A phenylalanine juts from a helix of the target, a polyphosphate kinase N-terminal domain-containing protein from Bacillota, at a site formed by helices and loops. The binder is a 75-residue minibinder. Every structure and outcome here is computed by a model, and none is measured.

Target sequence: MMNKNYDFSYTQDRELSWLKFNERVLREADKKNVPIFERLKFLEIFTNNLDEFFMVRVGSIHEMSLIHDNHRDIRSDLTPEEQLDEIAKHVRPLYELRDKIFAKVSRELADKKIKRCQIEELEKEEKKN

Starting binder: MIRLLGSFRVKGSGGKIYDVYYFAVPLGSESFPFVALALSEDSDDDDVSDDEEENNAIVKELLDVIRRDELLANQ

A model of the two together, with the target as the first chain:
Amino acid sequence: MMNKNYDFSYTQDRELSWLKFNERVLREADKKNVPIFERLKFLEIFTNNLDEFFMVRVGSIHEMSLIHDNHRDIRSDLTPEEQLDEIAKHVRPLYELRDKIFAKVSRELADKKIKRCQIEELEKEEKKN
Amino acid sequence: MIRLLGSFRVKGSGGKIYDVYYFAVPLGSESFPFVALALSEDSDDDDVSDDEEENNAIVKELLDVIRRDELLANQ
């Protein structure tokens, strides 16, 4: 179906560019020649950026729903719920990749005798002192 | 930012003394605790293995990152 490019086109380009930038940040965390604690920092930066992007987009959808009587956004022809679903489809694969990379880095840390632990384990070690 | 949760000194076999560091790795709203072990400077250096030297270097790198982040947060 022919629809004219919507007013959202400039917003989509900026959002896509931002997501691509954050994918590059995430891929830095997957490089073995990057110092291992810097890889953890890249995972943190990625997570903070994506969490903020999602929160900002939710706020934007809410703001637009107030202007357009809370039905369908005239630019995208989507309900607020549909817009959130579309955003989630784009970001979910990135969060899944982040989880895989974090698991890899955690295994590399364990190989270097730096291990994941639980709060209960921390309390047990304190009691020995 | 990676944060130090606590540190303790423990005695190991053969008179070796270890520093134990607990730190947290934040990812968004989640925080993941880890533990690292390093041979203390107070231990007998003549018995330091290659693995222990490598572990000490990695823990030094960790502590440098934590200290850097703490200094930035205090400004």

That phenylalanine is target F37. Substitutions are always in the binder, and each mutant is compared with the baseline, the best design so far.

## Mutant 1

Q: Binder F8, on the first strand, rests on target E126, and L62, on the helix, on target F37. Is binding preserved, improved or reduced following F8→W + L62→Q?

A: Greatly reduced, the model predicts. W8 finds no steady partner. Q62 still meets target F37, but binder E61 leaves that ring and binder R68 loses its salt bridge to target E38. Polar glutamine may seat the helix less well.

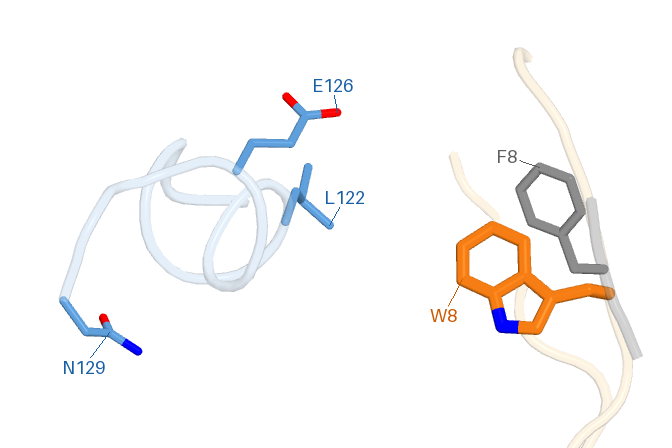
F8→W near target L122, E126 and N129, with the old side chain gray, the new one orange and target residues blue. The close-ups each come from a single predicted structure, whose polar contacts are dashed; some don't hold up in repeat predictions, and the text doesn't count them.

## Mutant 2

Q: Binder F8 touches target E126, while F34, on the third strand, nestles among target F102, L109, I114, K115 and R116. Is it true that F8→R + F34→T would impair recognition?

A: True; predicted recognition is severely impaired. No reliable pose emerges, perhaps because small, polar threonine cannot fill the ring's largely hydrophobic niche.

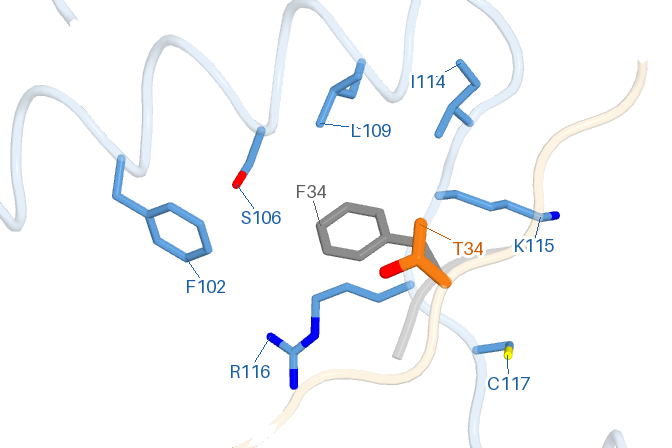
F34→T among target F102, L109, I114 and R116.

## Mutant 3

Q: Binder L27, on the second strand, lies against target L43, E44 and F102, and binder L37 grazes target K113. What happens with L27→V + L37→A?

A: Predicted binding deteriorates sharply. The model cannot place the binder confidently. Valine may be too short to span leucine's contacts, though the alanine could also contribute.

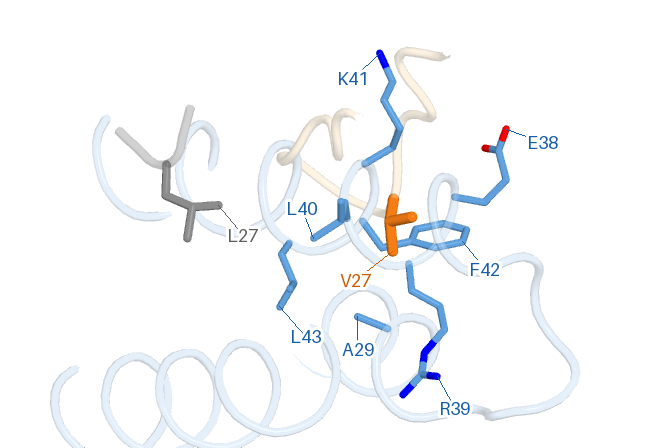
L27→V laid onto the baseline pose, near target L40, K41 and L43.

## Mutant 4

Q: Binder F23, on the second strand, covers target I114, and loop residue S29 brushes target D51. Where does F23→N + S29→E stand relative to the baseline?

A: Far behind in predicted binding. Its placement is uncertain. Asparagine gives up hydrophobic cover, and glutamate might repel the target's aspartate.

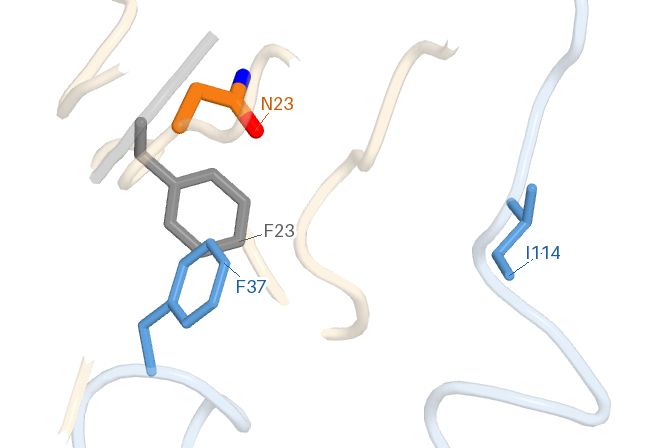
F23→N beside target F37 and I114.

## Mutant 5

Q: Binder F8 meets target E126, and binder L62 meets target F37. Is F8→L + L62→A a better binder, a worse one or equivalent?

A: A much worse binder, as modelled. No convincing complex forms. Alanine plausibly leaves too little side chain to cover the target's ring.

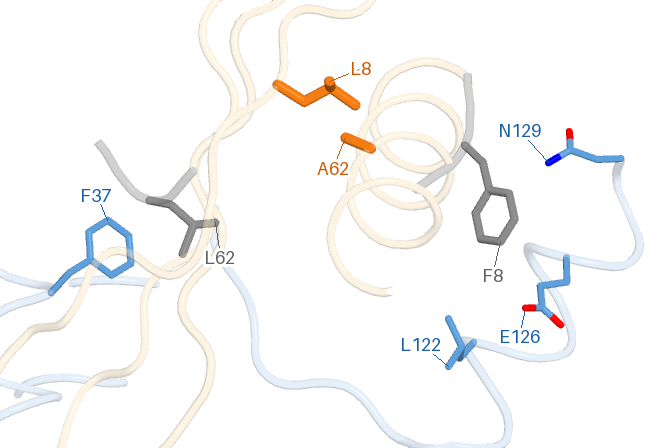
F8→L + L62→A laid onto the baseline pose, with target F37, L122 and E126.

## Mutant 6

Q: Binder P33 touches target C117 and hydrogen-bonds to it, backbone to backbone. Binder R68 forms a salt bridge with target E38, near target K41. Is binding preserved, improved or reduced following P33→W + R68→F?

A: Reduced, by prediction. W33 keeps the bond and adds target I119 and L122, but F68 has no steady contact and binder F8 leaves target E126. The extra packing apparently does not repay these losses.

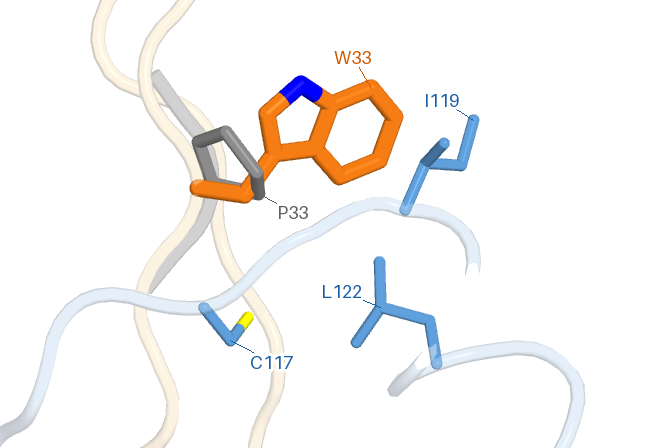
P33→W beside target C117, I119 and L122.

## Mutant 7

Q: Binder M1 makes a backbone hydrogen bond to target E44, and loop residue G28 skims target T47, N48 and D51. Would M1→N + G28→L impair recognition?

A: Yes, a large loss is predicted. The pose becomes unreliable, possibly because the loop needs glycine's small size or flexibility.

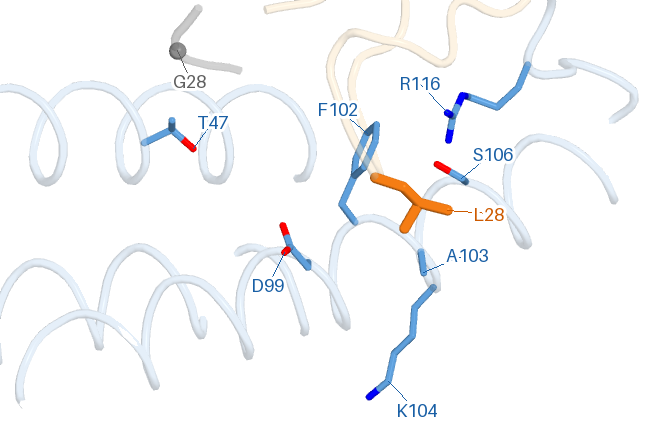
G28→L laid onto the baseline pose, near target T47, F102 and S106.

## Mutant 8

Q: On the binder's second strand, Y22 contacts target C117, L122 and E125, and P26 contacts target E44. What happens with Y22→K + P26→A?

A: Predicted binding stays about level, so the baseline is unchanged. K22 keeps target L122 and gains a salt bridge to target E126, while A26 only grazes target E44. The charge pair may offset the lost packing.

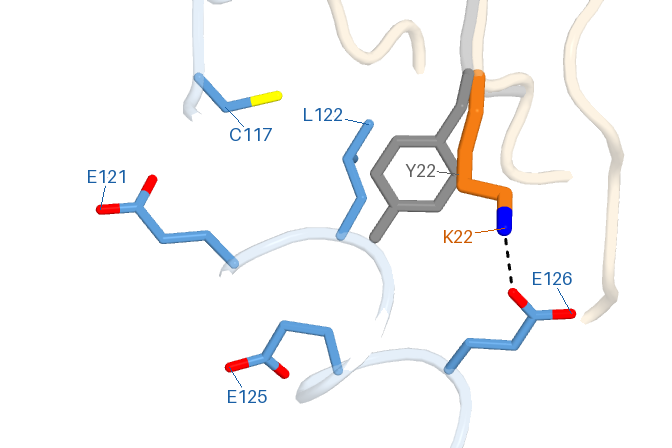
Y22→K near target C117, L122, E125 and E126.

## Mutant 9

Q: Binder P33 pairs with target C117, and binder L62 leans on target F37. Where does P33→F + L62→Y stand against the baseline?

A: Far behind, the model predicts. It has no dependable pose. Since the larger tryptophan still docks at position 33, suspicion falls on tyrosine crowding the helix contact.

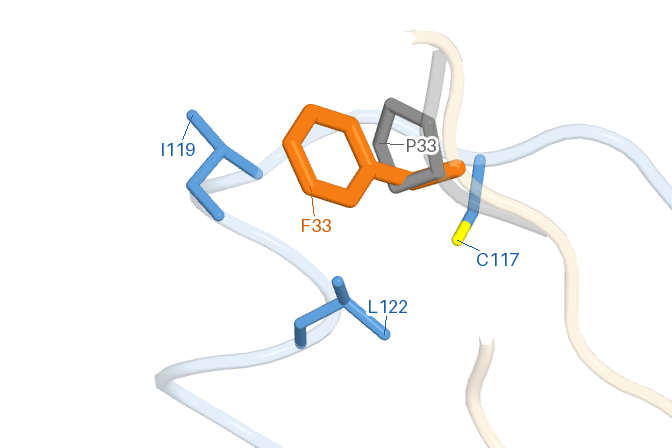
P33→F beside target C117, I119 and L122.

## Mutant 10

Q: Binder Y22 lies on target C117, L122 and E125, and helix residue N55 on target K113. Is Y22→Q + N55→F better, worse or equivalent?

A: Much worse in predicted binding. Q22 retains only target L122, yet F55 touches target K112 and K113, and binder E61 gains target P35 and a hydrogen bond to the backbone of target I36. These contacts do not readily explain so large a drop.

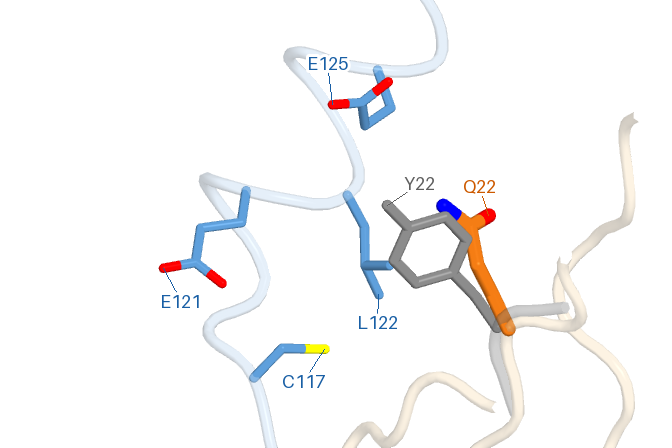
Y22→Q near target C117, L122 and E125.

## Mutant 11

Q: Binder P26 touches target E44, and A36, on the third strand, touches target I114. Is binding preserved, improved or reduced following P26→K + A36→P?

A: Predicted binding is greatly reduced. The binder has no clear placement. Proline restricts the backbone and lacks an amide hydrogen, so it may distort the strand where neighboring V35 pairs with target K115.

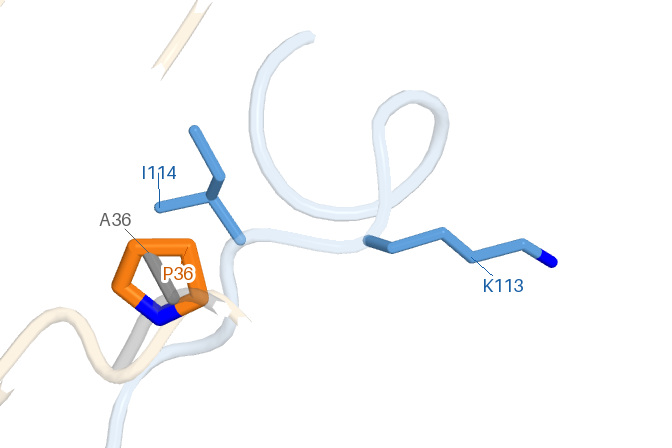
A36→P laid onto the baseline pose, beside target K113 and I114.

## Mutant 12

Q: Binder L27 sits against target L43, E44 and F102, and binder L62 against target F37. Is it true that L27→K + L62→D would impair recognition?

A: True, and the computed loss is large. No trustworthy pose remains. Both substitutions bring charge to hydrophobic contacts, where shedding water is probably costly.

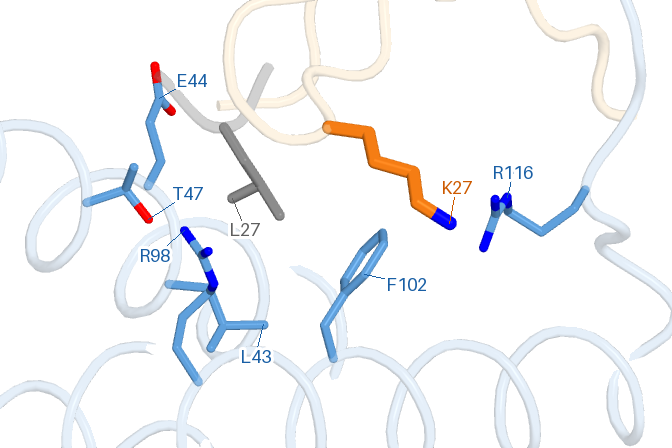
L27→K laid onto the baseline pose, near target L43, E44 and F102.

## Mutant 13

Q: Binder V25, on the second strand, meets target L40, and binder F34 fills the niche by target F102, L109 and I114. What happens with V25→M + F34→Y?

A: Binding is expected to deteriorate badly. The docking is uncertain. Both side chains grow, so a snug surface may lack room for methionine or for tyrosine's hydroxyl.

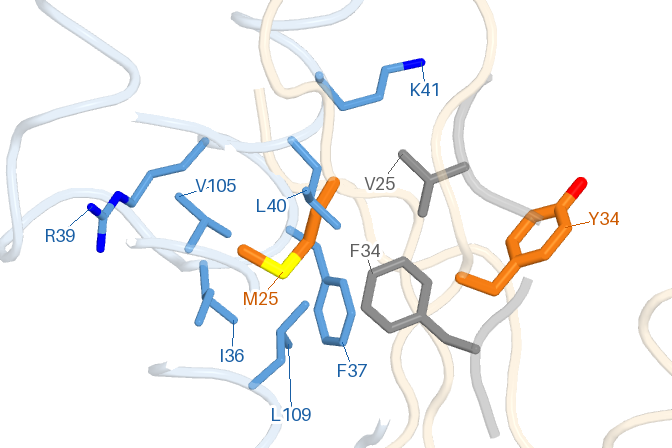
V25→M + F34→Y laid onto the baseline pose, near target F37, L40 and L109.

## Mutant 14

Q: Binder P26 rests on target E44, and helix residue I58 on target F37, K112 and I114. Where does P26→Y + I58→L stand relative to the baseline?

A: Ahead in predicted binding, and both substitutions enter the baseline. Y26 only brushes target E44, while L58 keeps the same partners. The contacts do not explain the gain, though leucine generally suits a helix better than isoleucine.

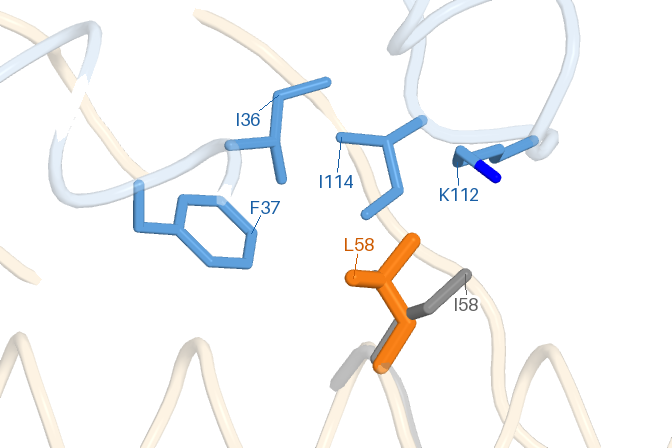
I58→L among target I36, F37, K112 and I114.

## Mutant 15

Q: Binder L58 and L62 share target F37, with L58 also reaching target K112 and I114. Is L58→T + L62→V better, worse or equivalent?

A: A worse binder, by prediction. T58 loses target F37, although V62 keeps it and binder V35 gains packing against target K115. Shorter, beta-branched side chains may both cover the ring less well and weaken the helix.

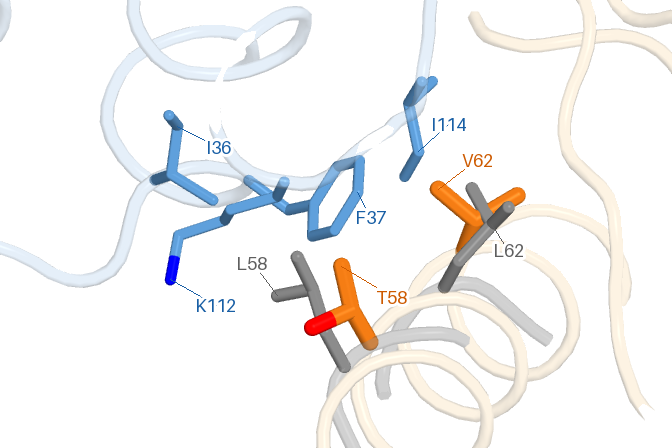
L58→T + L62→V near target F37, K112 and I114.

## Mutant 16

Q: Binder F23 covers target I114, and binder L27 now contacts target L43, E44, T47 and F102. Is binding preserved, improved or reduced following F23→M + L27→Y?

A: Sharply reduced, as computed. The model settles on no firm pose. Tyrosine may be too bulky for leucine's place, and losing the ring at 23 may add to the cost.

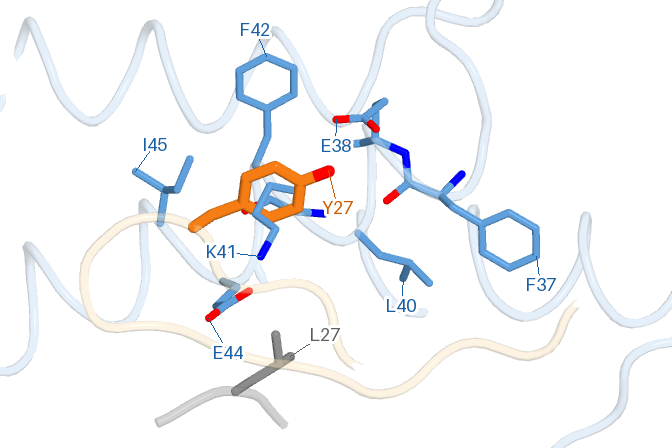
L27→Y laid onto the baseline pose, near target L40, K41 and E44.

## Mutant 17

Q: Binder G28 skims target T47, N48 and D51, while binder F34 contacts target F102, S106, L109 and I114 through R116. Would G28→A + F34→L impair recognition?

A: Yes, predicted recognition suffers greatly. The placement is doubtful. Hydrophobicity alone may not suffice at 34, or the loop may resist even an added methyl group.

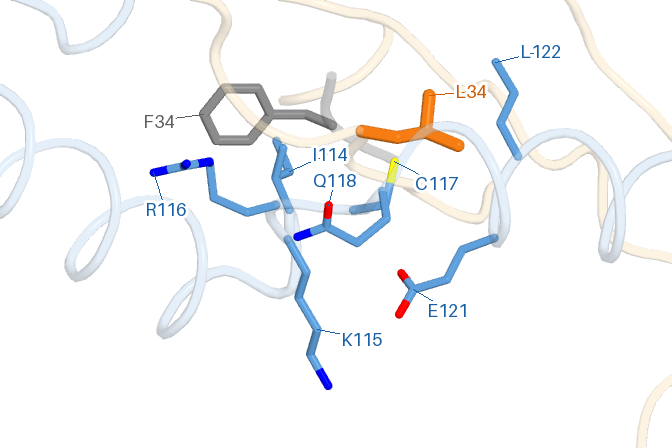
F34→L laid onto the baseline pose, near target I114, K115, R116 and C117.

## Mutant 18

Q: Binder L27 and F34 both press on target F102, alongside their other partners. What happens with L27→I + F34→M?

A: Modelled binding deteriorates. I27 loses target L43 and E44, and M34 loses target F102 and S106. Binder F23 gains target F37, while binder F8 leaves target N129. Both replacements are hydrophobic, which suggests that shape matters here.

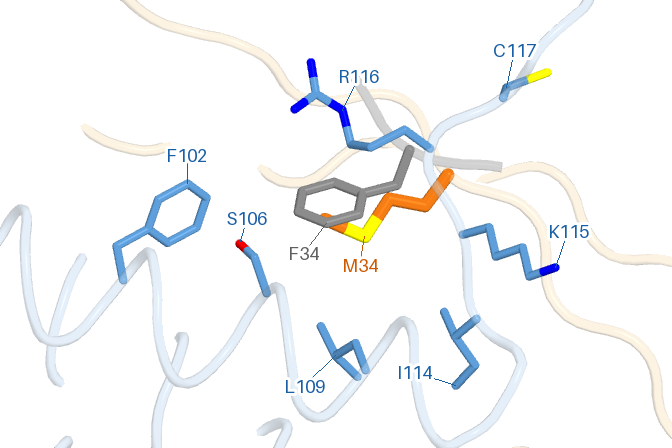
F34→M among target F102, S106, L109 and I114.

## Mutant 19

Q: Binder F8 now lies along target E125, E126 and N129, while binder L37, on the third strand, has no steady partner. Where does F8→Y + L37→P stand against the baseline?

A: Ahead in predicted binding, and both substitutions are kept. Y8 retains only target E125, P37 grazes target K113, and binder V35 gains packing against target K115. Proline might steady the strand's shape, but neither substitution can be credited alone.

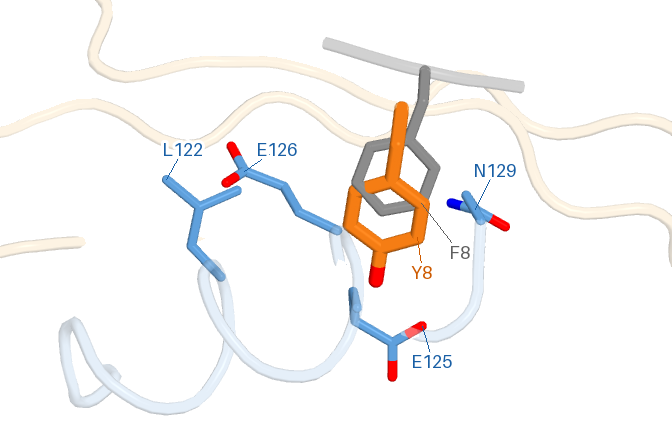
F8→Y near target L122, E125, E126 and N129.

## What the target wants

The best design carries F8→Y + P26→Y + L37→P + I58→L. It is predicted to bind far better than the start, with a confidently modelled interface.

Final binder: MIRLLGSYRVKGSGGKIYDVYYFAVYLGSESFPFVAPALSEDSDDDDVSDDEEENNALVKELLDVIRRDELLANQ

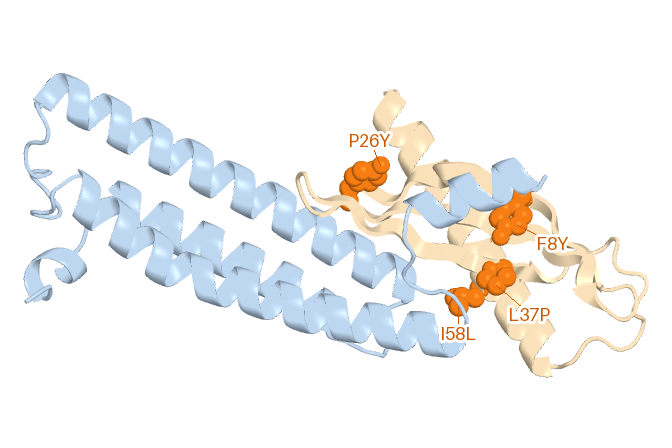
The final complex, with the target pale blue, the binder pale orange and side chains that differ from the start as orange spheres.

Because substitutions always come in pairs, lessons about single positions are inferences. The predictions favor a strand whose backbone pairs with the target loop, binder P33 with target C117 and binder V35 with target K115. Around it they favor closely fitted hydrophobic side chains: phenylalanine at 34 among target F102, L109 and I114, leucine at 27 against target L43 and F102, and phenylalanine at 23 with leucines at 58 and 62 around target F37. Binder I2 and V25 cover target L40. At the edges, binder E54 and D69 form salt bridges with target K112 and K41, respectively.

Binder positions 8, 22, 26 and 37 accept some change. The predictions disfavor polar, charged, shortened or enlarged side chains in the hydrophobic contacts, and even conservative swaps at 27 and 34. They also argue for keeping glycine at 28 and avoiding proline at 36.